The site on this HEPN domain-containing protein from Flavobacteriales posed a problem of mixed chemistry. A proline-rich loop lay beside a helical surface where hydrophobic side chains were interspersed with acidic and basic ones. A binder had to cover the nonpolar patches while leaving nearby charges and backbone groups with partners or access to water.

Target sequence: MRTVAHVPHPLMRITINHWNDKYQLRYELDRYEQTYKFDADVVSLEDVKSSAERMADDVLKCFVSMRSLLLQDTP

Starting antibody Fv: VH: QVQLQQWGAGLLKPSETLSLTCAVYGGSVTSNSLSWIRQPPGKGLEWIGEIFSDGEILYNPSLKSRVTMSVDTSKNQFSLKVSSVTAADTAVYFCARGGNDFQKMAVWGKGTTVTVSS VL: QSVLTQPPSASGTPGQRVSISCSGSSSISGSYSVWWYQQLPGTAPKLLIFIDDQRPSGVPDRFSGSKSGTSASLAISGLRSEDEADYYCAAWPFSLEALVFGTGTKVTVL

Structure prediction before any mutation:
């Protein structure tokens, strides 16, 4: 697996990896992560970078929900 | 609770290098993001750059050729240098640190007034 | 020229609701999260709202944020004299690769 791009963001670490003919778009924030896989035969790296930027706000909202879920489970 | 204390030279001549330091108390310089922000007199806020907890540094592209930020983990401090200053760099400079729960610039220093003589 | 535009001022009487808009220029349309900061006169800014509508611990619930499309809003309900301050939105336009603050809004309590 090789990191082929980094998309700067003020909260999340956003990276795109290439492995087995797939692009792997990875968002990391605190102890949480989300990964989205794209077929590299169907989409370009530029397409994945564009998707990363368009999705970022919604991905953040998902992280807020993931954090709430974990904190609910912690006494 | 986390607190920030900042210091540095407040009066500079054109072409000098601005150097500011921010100390973190009640928290680590490595656990959360660290930021520098400035505010020219009577104007709004301008983000200068950020050091992320993984060590990545991002600079405002409009300033990046003149700005260096660094962390001293042994002193629990982080620093800003701005080279080749002009009157346009006159501002109050703030350091800030990220907070828990996905908060950005949650804790701020009190500010350092920097004046570049004309 | 700012990429995040706020009204220069807003005012109300004690107890009223005041809203402040934050609008991106056409060149930064798209998905991005918004932060809000309060700056009392002569002090450093304070975080009020993060990720559009999340409130840090210790911020009163009379401060609320929302975002719809390319426009964000901060609302102050039950306006109090201590709310008289400058308010700034902030966002990360990917095209600029920088955190950008809005133009600022001075809130006056009449």
């Amino acid at each position: 697996m090789r990191t082929v791009a980094h998309v700067p963001h003020p909260l999340m670490r956003i990276t795109i990896n290439h492995w087995n003919d797939k692009y792997q778009l990875r968002y990391e924030l605190d102890r949480y992560e989300q990964t989205y896989k794209f077929d590299a035969d169907v989409v370009s790296l530029e397409d994945v970078k564009s998707s990363a930027e368009r999705m970022a706000d919604d991905v953040l909202k998902c992280f807020v929900s993931m954090r709430s879920l974990l904190l609910q489970d912690t006494p | 609770q986390v607190q920030l204390q900042q210091w540095g030279a407040g009066l500079l001549k054109p072409s000098e290098t601005l150097s500011l330091t921010c100390a973190v108390y009640g928290g680590s310089v490595t656990s959360n993001s660290l930021s520098w922000i400035r505010q020219p007199p009577g104007k709004g806020l301008e983000w200068i750059g950020e050091i992320f907890s993984d060590g990545e540094i991002l600079y405002n592209p409009s300033l990046k050729s003149r700005v260096t930020m660094s962390v001293d983990t042994s002193k629990n401090q982080f620093s800003l240098k701005v080279s080749s200053v002009t009157a346009a760099d006159t501002a109050v400079y703030f350091c800030a640190r990220g907070g828990n729960d996905f908060q950005k610039m949650a804790v701020w220093g009190k500010g350092t007034t920097v004046t570049v003589s004309s | 020229q700012s990429v995040l535009t706020q009204p220069p001022s807003a005012s109300g009487t004690p107890g009223q609701r005041v809203s402040i808009s934050c609008s991106g220029s056409s060149s930064i349309s798209g998905s991005y999260s918004v932060w809000w900061y309060q700056q009392l006169p002569g002090t450093a800014p304070k975080l009020l709202i993060f990720i559009d509508d999340q409130r840090p611990s210790g911020v009163p619930d009379r401060f609320s944020g929302s975002k719809s499309g390319t426009s964000a809003s901060l609302a102050i309900s039950g306006l109090r004299s201590e709310d008289e301050a400058d308010y700034y939105c902030a966002a990360w336009p990917f095209s600029l690769e920088a955190l950008v603050f809005g133009t600022g809004t001075k809130v006056t309590v009449l």

All structures and outcomes described here were computed from models of the interface, and none was measured. Binder residues carry H: for the heavy chain or L: for the light chain, and target residues have no prefix. Numbering runs sequentially along each chain rather than following an antibody scheme. Each variant was compared with its parent sequence, the best design up to that point.

The first variant made the change L:D52->P in CDR-L2, where the aspartate formed a salt bridge with K61 while lying near the like-charged D57. Predicted binding was far weaker. Proline made no lasting contact, although the backbone of L:Y32 gained a hydrogen bond to D57. Losing the salt bridge probably outweighed any relief from repulsion, and proline may also have strained the loop.

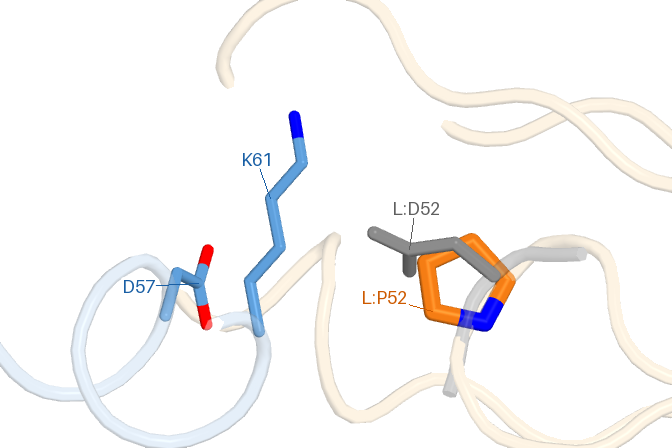
L:D52->P near D57 and K61, with the old side chain gray, the new one orange and target residues blue. Each close-up shows one of several predicted models, with close polar atoms joined by dashes; the description keeps to bonds found in a majority of the models.

The second variant combined H:D101->S in CDR-H3 with L:D52->W, replacing the aspartates that paired with R67 and K61, respectively. It was a far poorer predicted binder. The complex could not be modelled reliably enough to describe new contacts. Removing charge partners for both basic residues was a plausible cause, but the changes could not be judged separately.

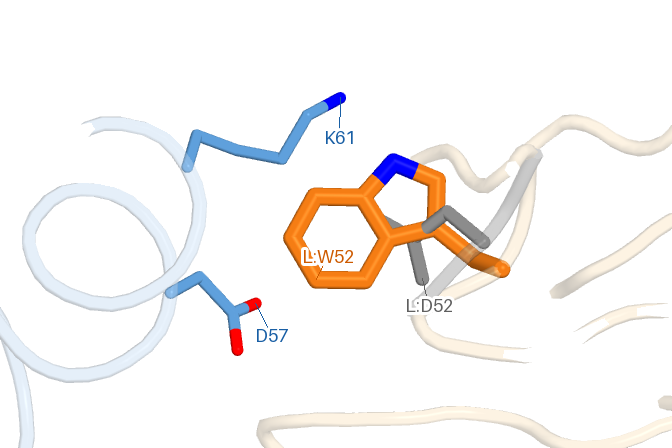
L:D52->W shown with D57 and K61.

In CDR-H2, H:F52->K replaced a ring that rested against P10. Predicted affinity increased, and this variant became the parent sequence. Lysine still touched P10 and added hydrogen bonds to the backbone of H9 and M12, while H:E50 reached P10 and L:F94 reached I14. The amino group probably satisfied loop carbonyls to which phenylalanine could not donate.

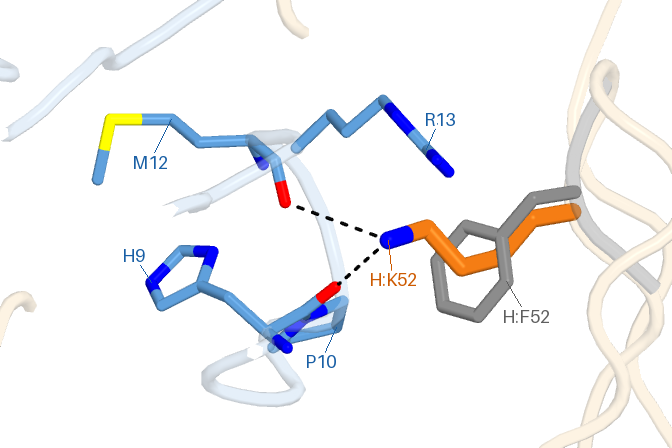
H:F52->K beside H9, P10, M12 and R13.

Next, H:K52->L removed that backbone-bonding lysine, and H:K104->L replaced a CDR-H3 lysine lying against P10. The pair was predicted to bind better, and both changes were carried forward. H:L52 kept only the P10 contact, H:L104 covered P10 and L11, and L:I51 lost touch with L11 and V64. A better nonpolar fit at H:104 may have repaid the lost hydrogen bonds, though that change was never tested alone.

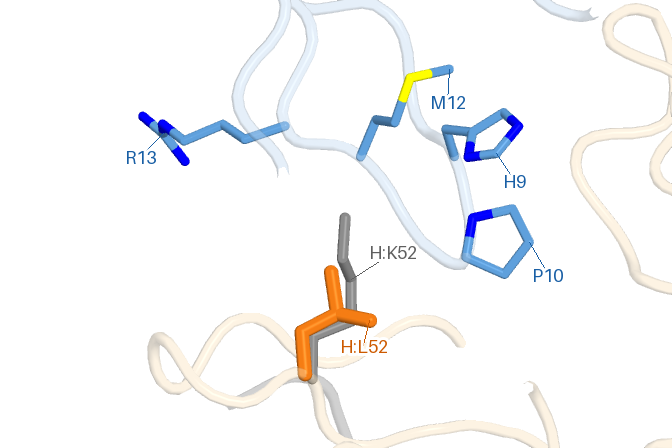
H:K52->L beside H9, P10, M12 and R13.

H:L52->Q then put an amide in place of the leucine touching P10. Predicted affinity was about the same, so the parent sequence stood. Glutamine bonded to the H9 backbone, L:S31 gained contact with R54, and L:F94 lost I14. Packing and hydrogen bonding seemed to trade about evenly here.

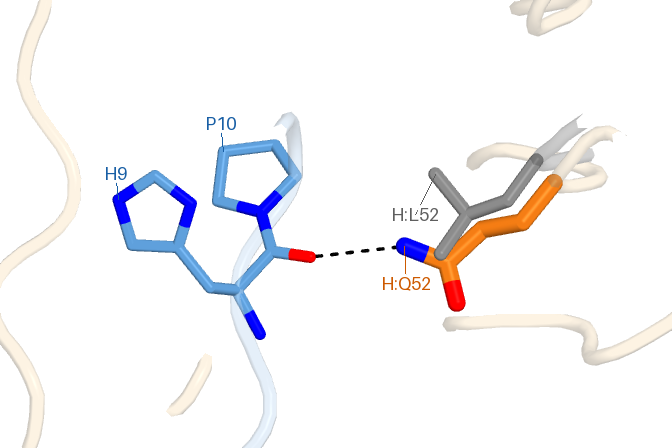
H:L52->Q with H9 and P10.

Another variant paired H:L52->K, at the same P10 contact, with L:I51->V, which shortened a side chain touching L60. Predicted binding was essentially unchanged, and neither change was kept. Lysine recovered its bonds to the H9 and M12 backbone but no longer lay against P10, and valine touched L60 and V64. Either both changes mattered little or their effects cancelled.

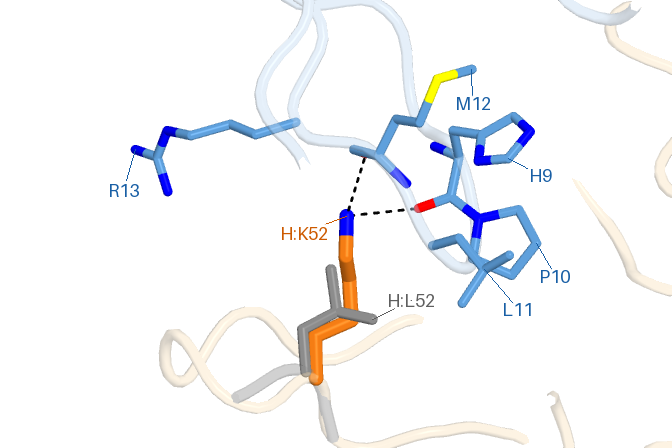
H:L52->K against the target stretch from H9 to R13.

H:L52->K, again replacing the leucine on P10, was also tried with L:P93->I, at a CDR-L3 position with no stable target contact. This combination was expected to enhance affinity and became the parent sequence. Lysine bonded to the H9 and M12 backbone, while isoleucine made no lasting contact. Elsewhere, H:L58 met P10, L:S31 gained hydrogen bonds to the E53 backbone, and L:D52 packed less closely with K61 but kept its salt bridge. Since the same lysine had brought no gain alongside L:I51->V, replacing proline may have helped indirectly by letting the light-chain loops settle differently.

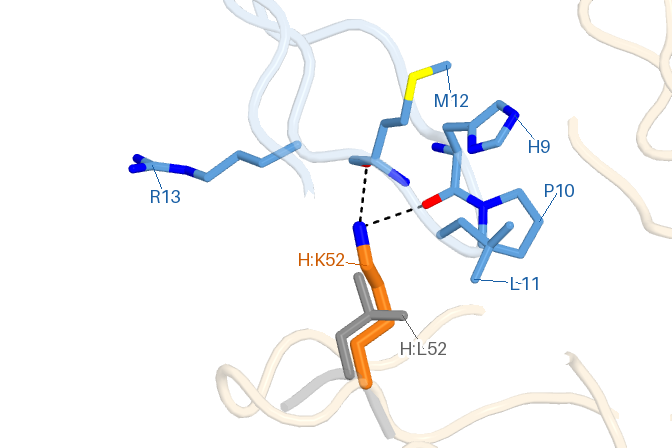
H:L52->K with H9, P10, L11, M12 and R13.

H:F102->Y and L:F94->P altered two aromatic residues together. H:F102 had nestled among L29, Y32, F63, V64 and R67, and L:F94 among V7, H9, I14, E53 and A56. Predicted affinity decreased. Tyrosine bonded to D30 and reached L11 but left Y32 and F63, while proline retained only E53. L:S31 shifted its bonding from E53 and R54 toward D57. Poorer filling of either hydrophobic patch could have explained the decline.

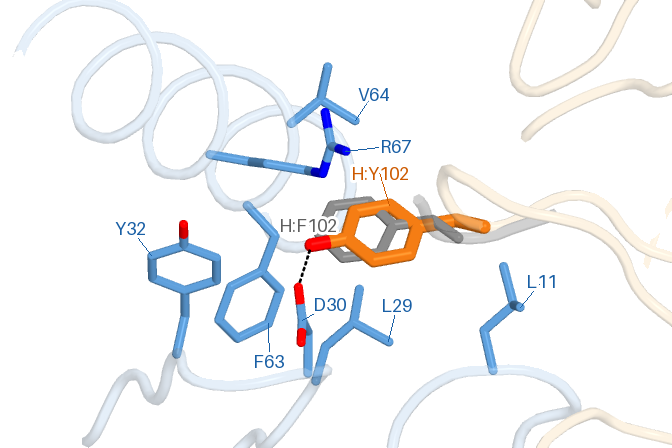
H:F102->Y among L11, L29, D30, Y32, F63, V64 and R67.

H:F102->V removed the same heavy-chain ring from its pocket, while L:S33->R replaced a CDR-L1 serine hydrogen-bonded to D57. The variant was predicted to bind far worse. Valine touched L11, L60 and V64, leaving most of the pocket vacant. Arginine formed a salt bridge with D58 but approached the positive K61, and L:S31 lost its bonds to E53. Lost aromatic packing and crowding along the helix probably both contributed, despite a new salt bridge between L:D53 and K61.

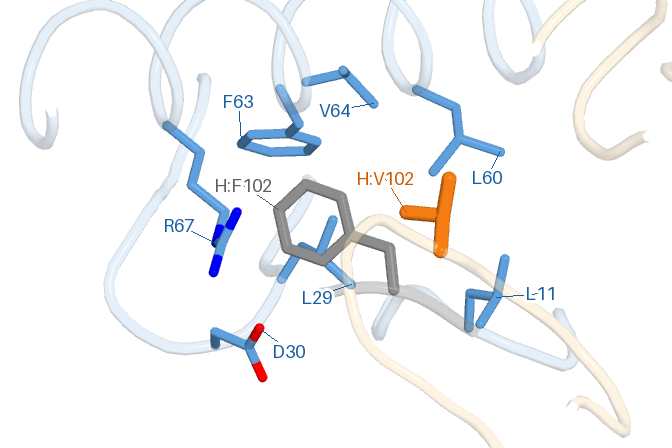
H:F102->V among L11, L29, D30, L60, F63, V64 and R67.

L:S31->G removed a side chain that touched R54 and hydrogen-bonded to the backbone of E53, R54, A56 and D57. Predicted affinity hardly moved, and the parent sequence was retained. Glycine kept the backbone-to-backbone bond with E53, while L:S33 lost its bond to D57 and L:D52 no longer sat close to that acid. The hydroxyl's bonds may have been worth little more than those it could make with water.

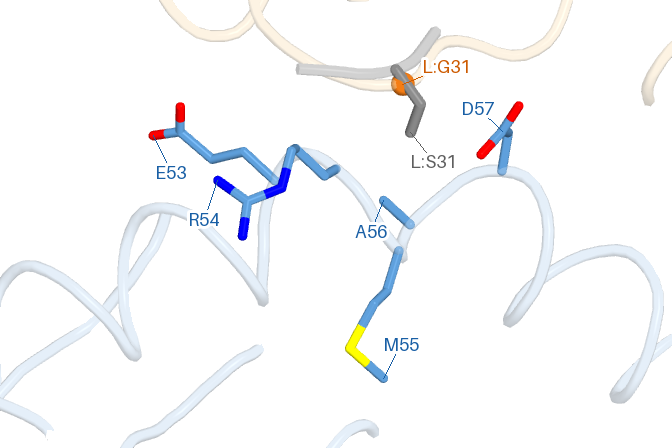
L:S31->G along the helix from E53 to D57.

H:D101->H exchanged the aspartate that lay against R67 and paired with its charge. Predicted binding was comparable, and aspartate stayed. Histidine preserved the packing and formed a hydrogen bond to R67, suggesting that a polar partner could stand in for the salt bridge.

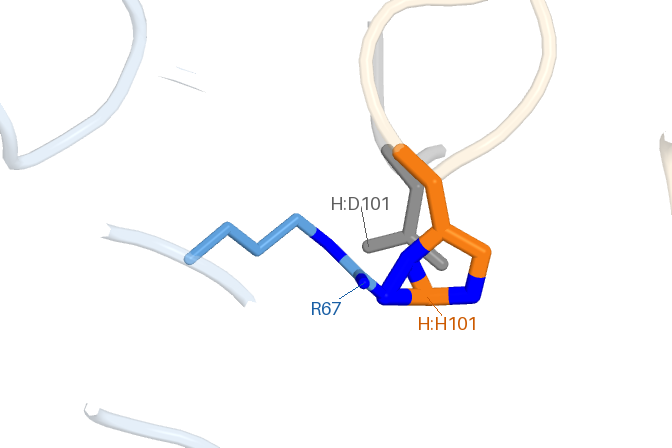
H:D101->H next to R67.

L:F94->I put a branched aliphatic residue in place of the ring spanning V7, H9, I14, E53 and A56. This single change was expected to reduce affinity. Isoleucine reached only E53, and L:S31 lost part of its hold on the helix. Hydrophobicity alone appeared insufficient, probably because bridging this patch required the length and flat face of the ring.

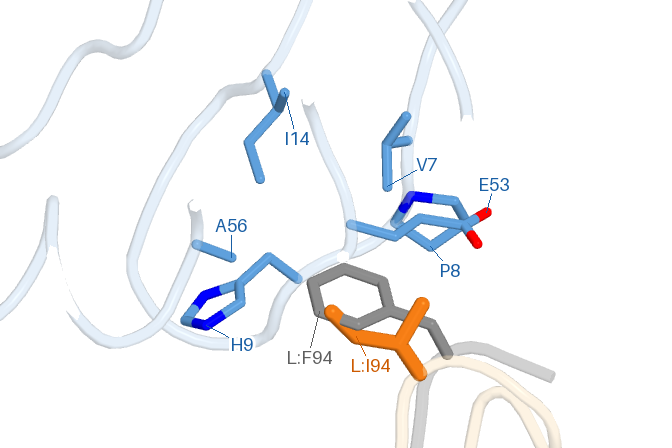
L:F94->I with V7, P8, H9, I14, E53 and A56.

H:T30->S, at a CDR-H1 position without regular target contact, accompanied H:D101->K, which reversed the charge facing R67. Predicted affinity stayed level, and neither change was adopted. Serine remained uninvolved, while lysine left R67 and lay against D30. Its flexibility may have let it avoid repulsion, and the R67 salt bridge again looked dispensable.

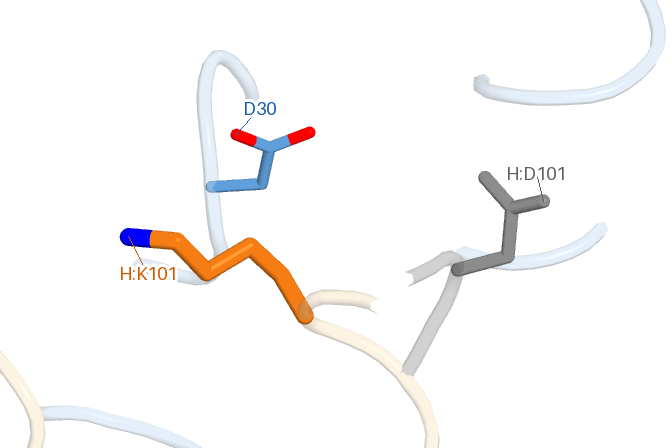
H:D101->K near D30, with the old binder superimposed on the new pose.

L:S31->G and L:S33->T changed the serines that bonded to the helix backbone and to D57, respectively. The variant was predicted to bind about as well as the parent sequence, which remained in place. Glycine bonded to the D57 backbone, and threonine kept the D57 hydrogen bond while touching L60. L:D52 packed against K61, but H:L58 lost P10, H:L104 lost L11 and L:F94 lost I14, so gains and losses may have balanced.

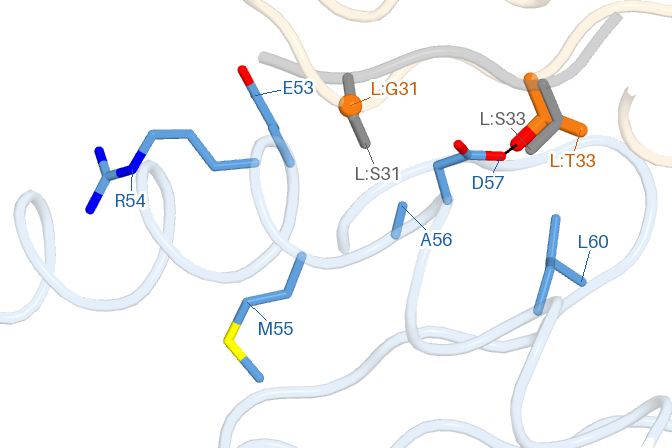
L:S31->G and L:S33->T with E53 through D57 and L60.

H:D101->N neutralized the partner of R67, and L:I51->A trimmed a side chain touching L60 and V64. Predicted binding was similar, and the pair was not carried forward. Asparagine hydrogen-bonded to R67, alanine retained L60, and H:K52 touched P10. L:W35 also reached L60, perhaps compensating for the smaller side chain.

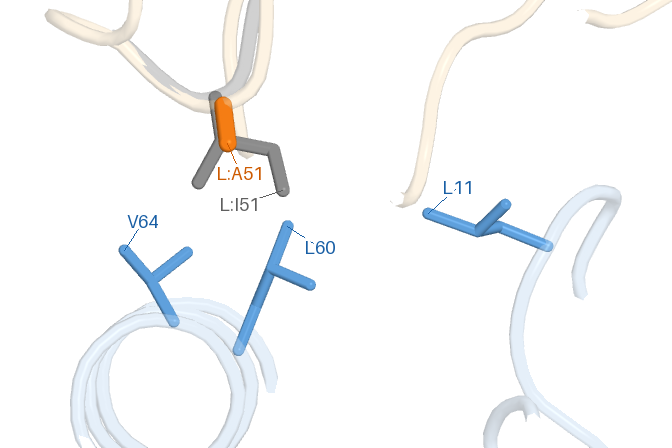
L:I51->A with L11, L60 and V64.

L:S31->T added a methyl group to the serine bonded along the backbone between E53 and D57. Predicted affinity was little changed, so serine stayed. Threonine only grazed R54 and D57, and H:L58 lost P10. As with glycine, the result suggested that the serine's hydrogen bonds brought little net benefit.

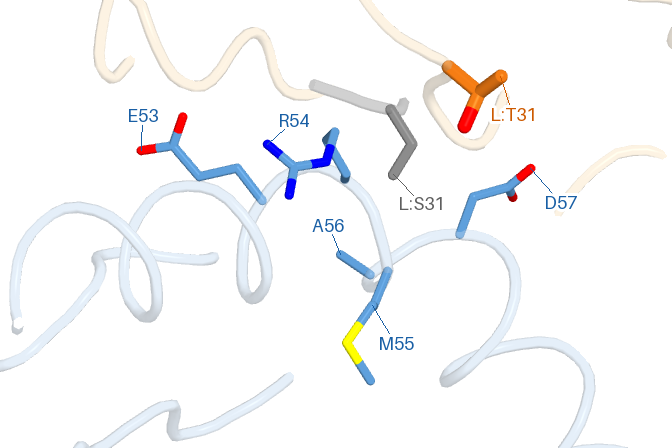
L:S31->T beside E53, R54, M55, A56 and D57.

L:S31->G removed the same helix-binding hydroxyl alongside L:Q54->L, at a CDR-L2 position touching V64. The result was an equivalent predicted binder and did not replace the parent sequence. Glycine bonded to the D57 backbone, and leucine kept the V64 contact. H:K52 took over from H:L58 against P10, L:D52 packed against K61, and L:I51 left V64. Packing seemed to have been redistributed rather than improved.

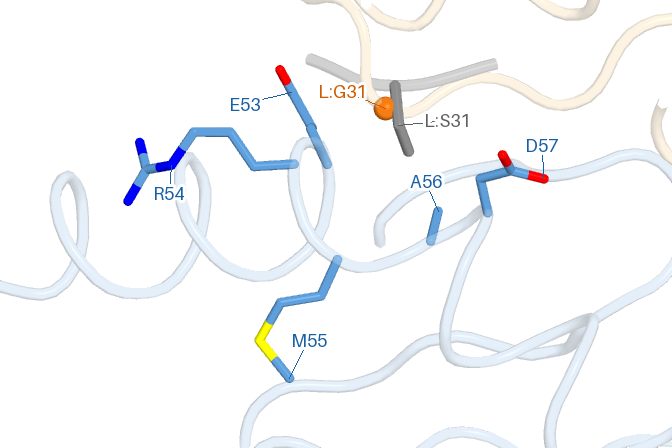
L:S31->G with the target segment from E53 to D57.

L:S33->R and L:D52->S replaced the hydrogen-bond partner of D57 and the salt-bridge partner of K61. Predicted binding was weaker. Arginine lay across D57, L60 and K61 and bonded to D57, but the new serine made no lasting contact, and the L:S31 bonds to E53 and the H:L58 contact with P10 disappeared. Bringing a positive charge near K61 while removing its acidic partner was a likely cause.

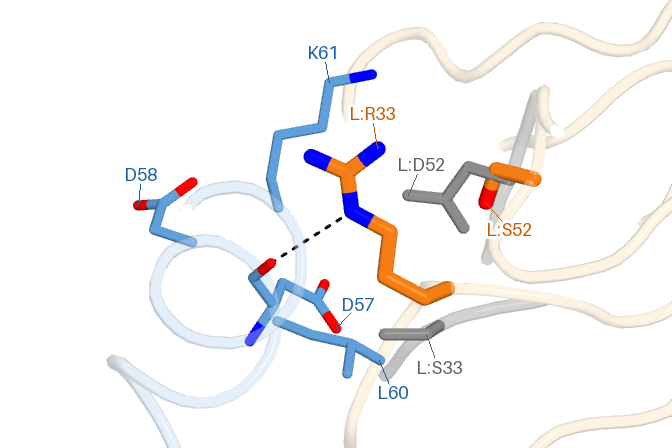
L:S33->R and L:D52->S with D57, D58, L60 and K61.

The best design overall was the seventh variant, which differed from the start by H:F52->K, H:K104->L and L:P93->I. Its predicted binding was far stronger than that of the starting design, and its interface was modelled with confidence.

Final sequence: VH: QVQLQQWGAGLLKPSETLSLTCAVYGGSVTSNSLSWIRQPPGKGLEWIGEIKSDGEILYNPSLKSRVTMSVDTSKNQFSLKVSSVTAADTAVYFCARGGNDFQLMAVWGKGTTVTVSS VL: QSVLTQPPSASGTPGQRVSISCSGSSSISGSYSVWWYQQLPGTAPKLLIFIDDQRPSGVPDRFSGSKSGTSASLAISGLRSEDEADYYCAAWIFSLEALVFGTGTKVTVL

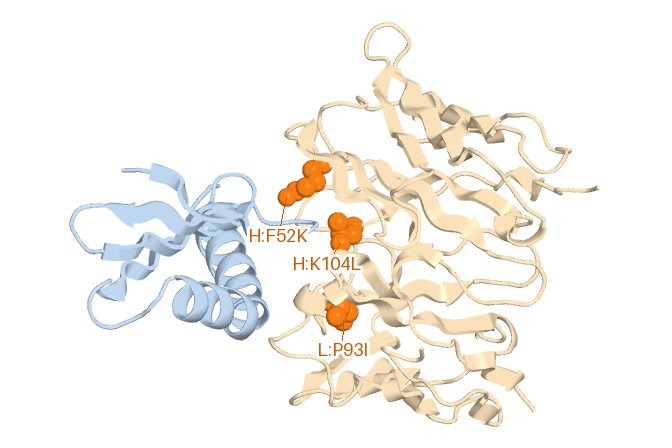
The final complex, with the target pale blue, the binder pale orange and side chains that differ from the start as orange spheres.

Taken together, the predictions favored phenylalanine on both hydrophobic patches, with L:F94 spanning V7, H9, I14, E53 and A56, and H:F102 among L29, Y32, F63, V64 and R67. The evidence was cleanest for L:F94, since H:F102 was only changed in pairs. On the target loop, where L:W92 and L:W35 made contact but were never varied, the favored designs placed leucine at H:104 over P10 and L11. At H:52, lysine bonding to the loop backbone was preferred to phenylalanine, while leucine and glutamine also appeared workable. Isoleucine at L:93 accompanied a gain without contacting the target steadily.

Along the helix, the predictions favored aspartate at L:52 facing K61 and a small polar residue at L:33 beside D57. H:101 accepted varied polar side chains, L:31 accepted small ones and L:51 tolerated smaller nonpolar ones in paired changes, all without improvement. The changes to avoid were those found in the poorer predicted binders: shrinking either phenylalanine, replacing L:D52 or putting arginine at L:33 next to K61.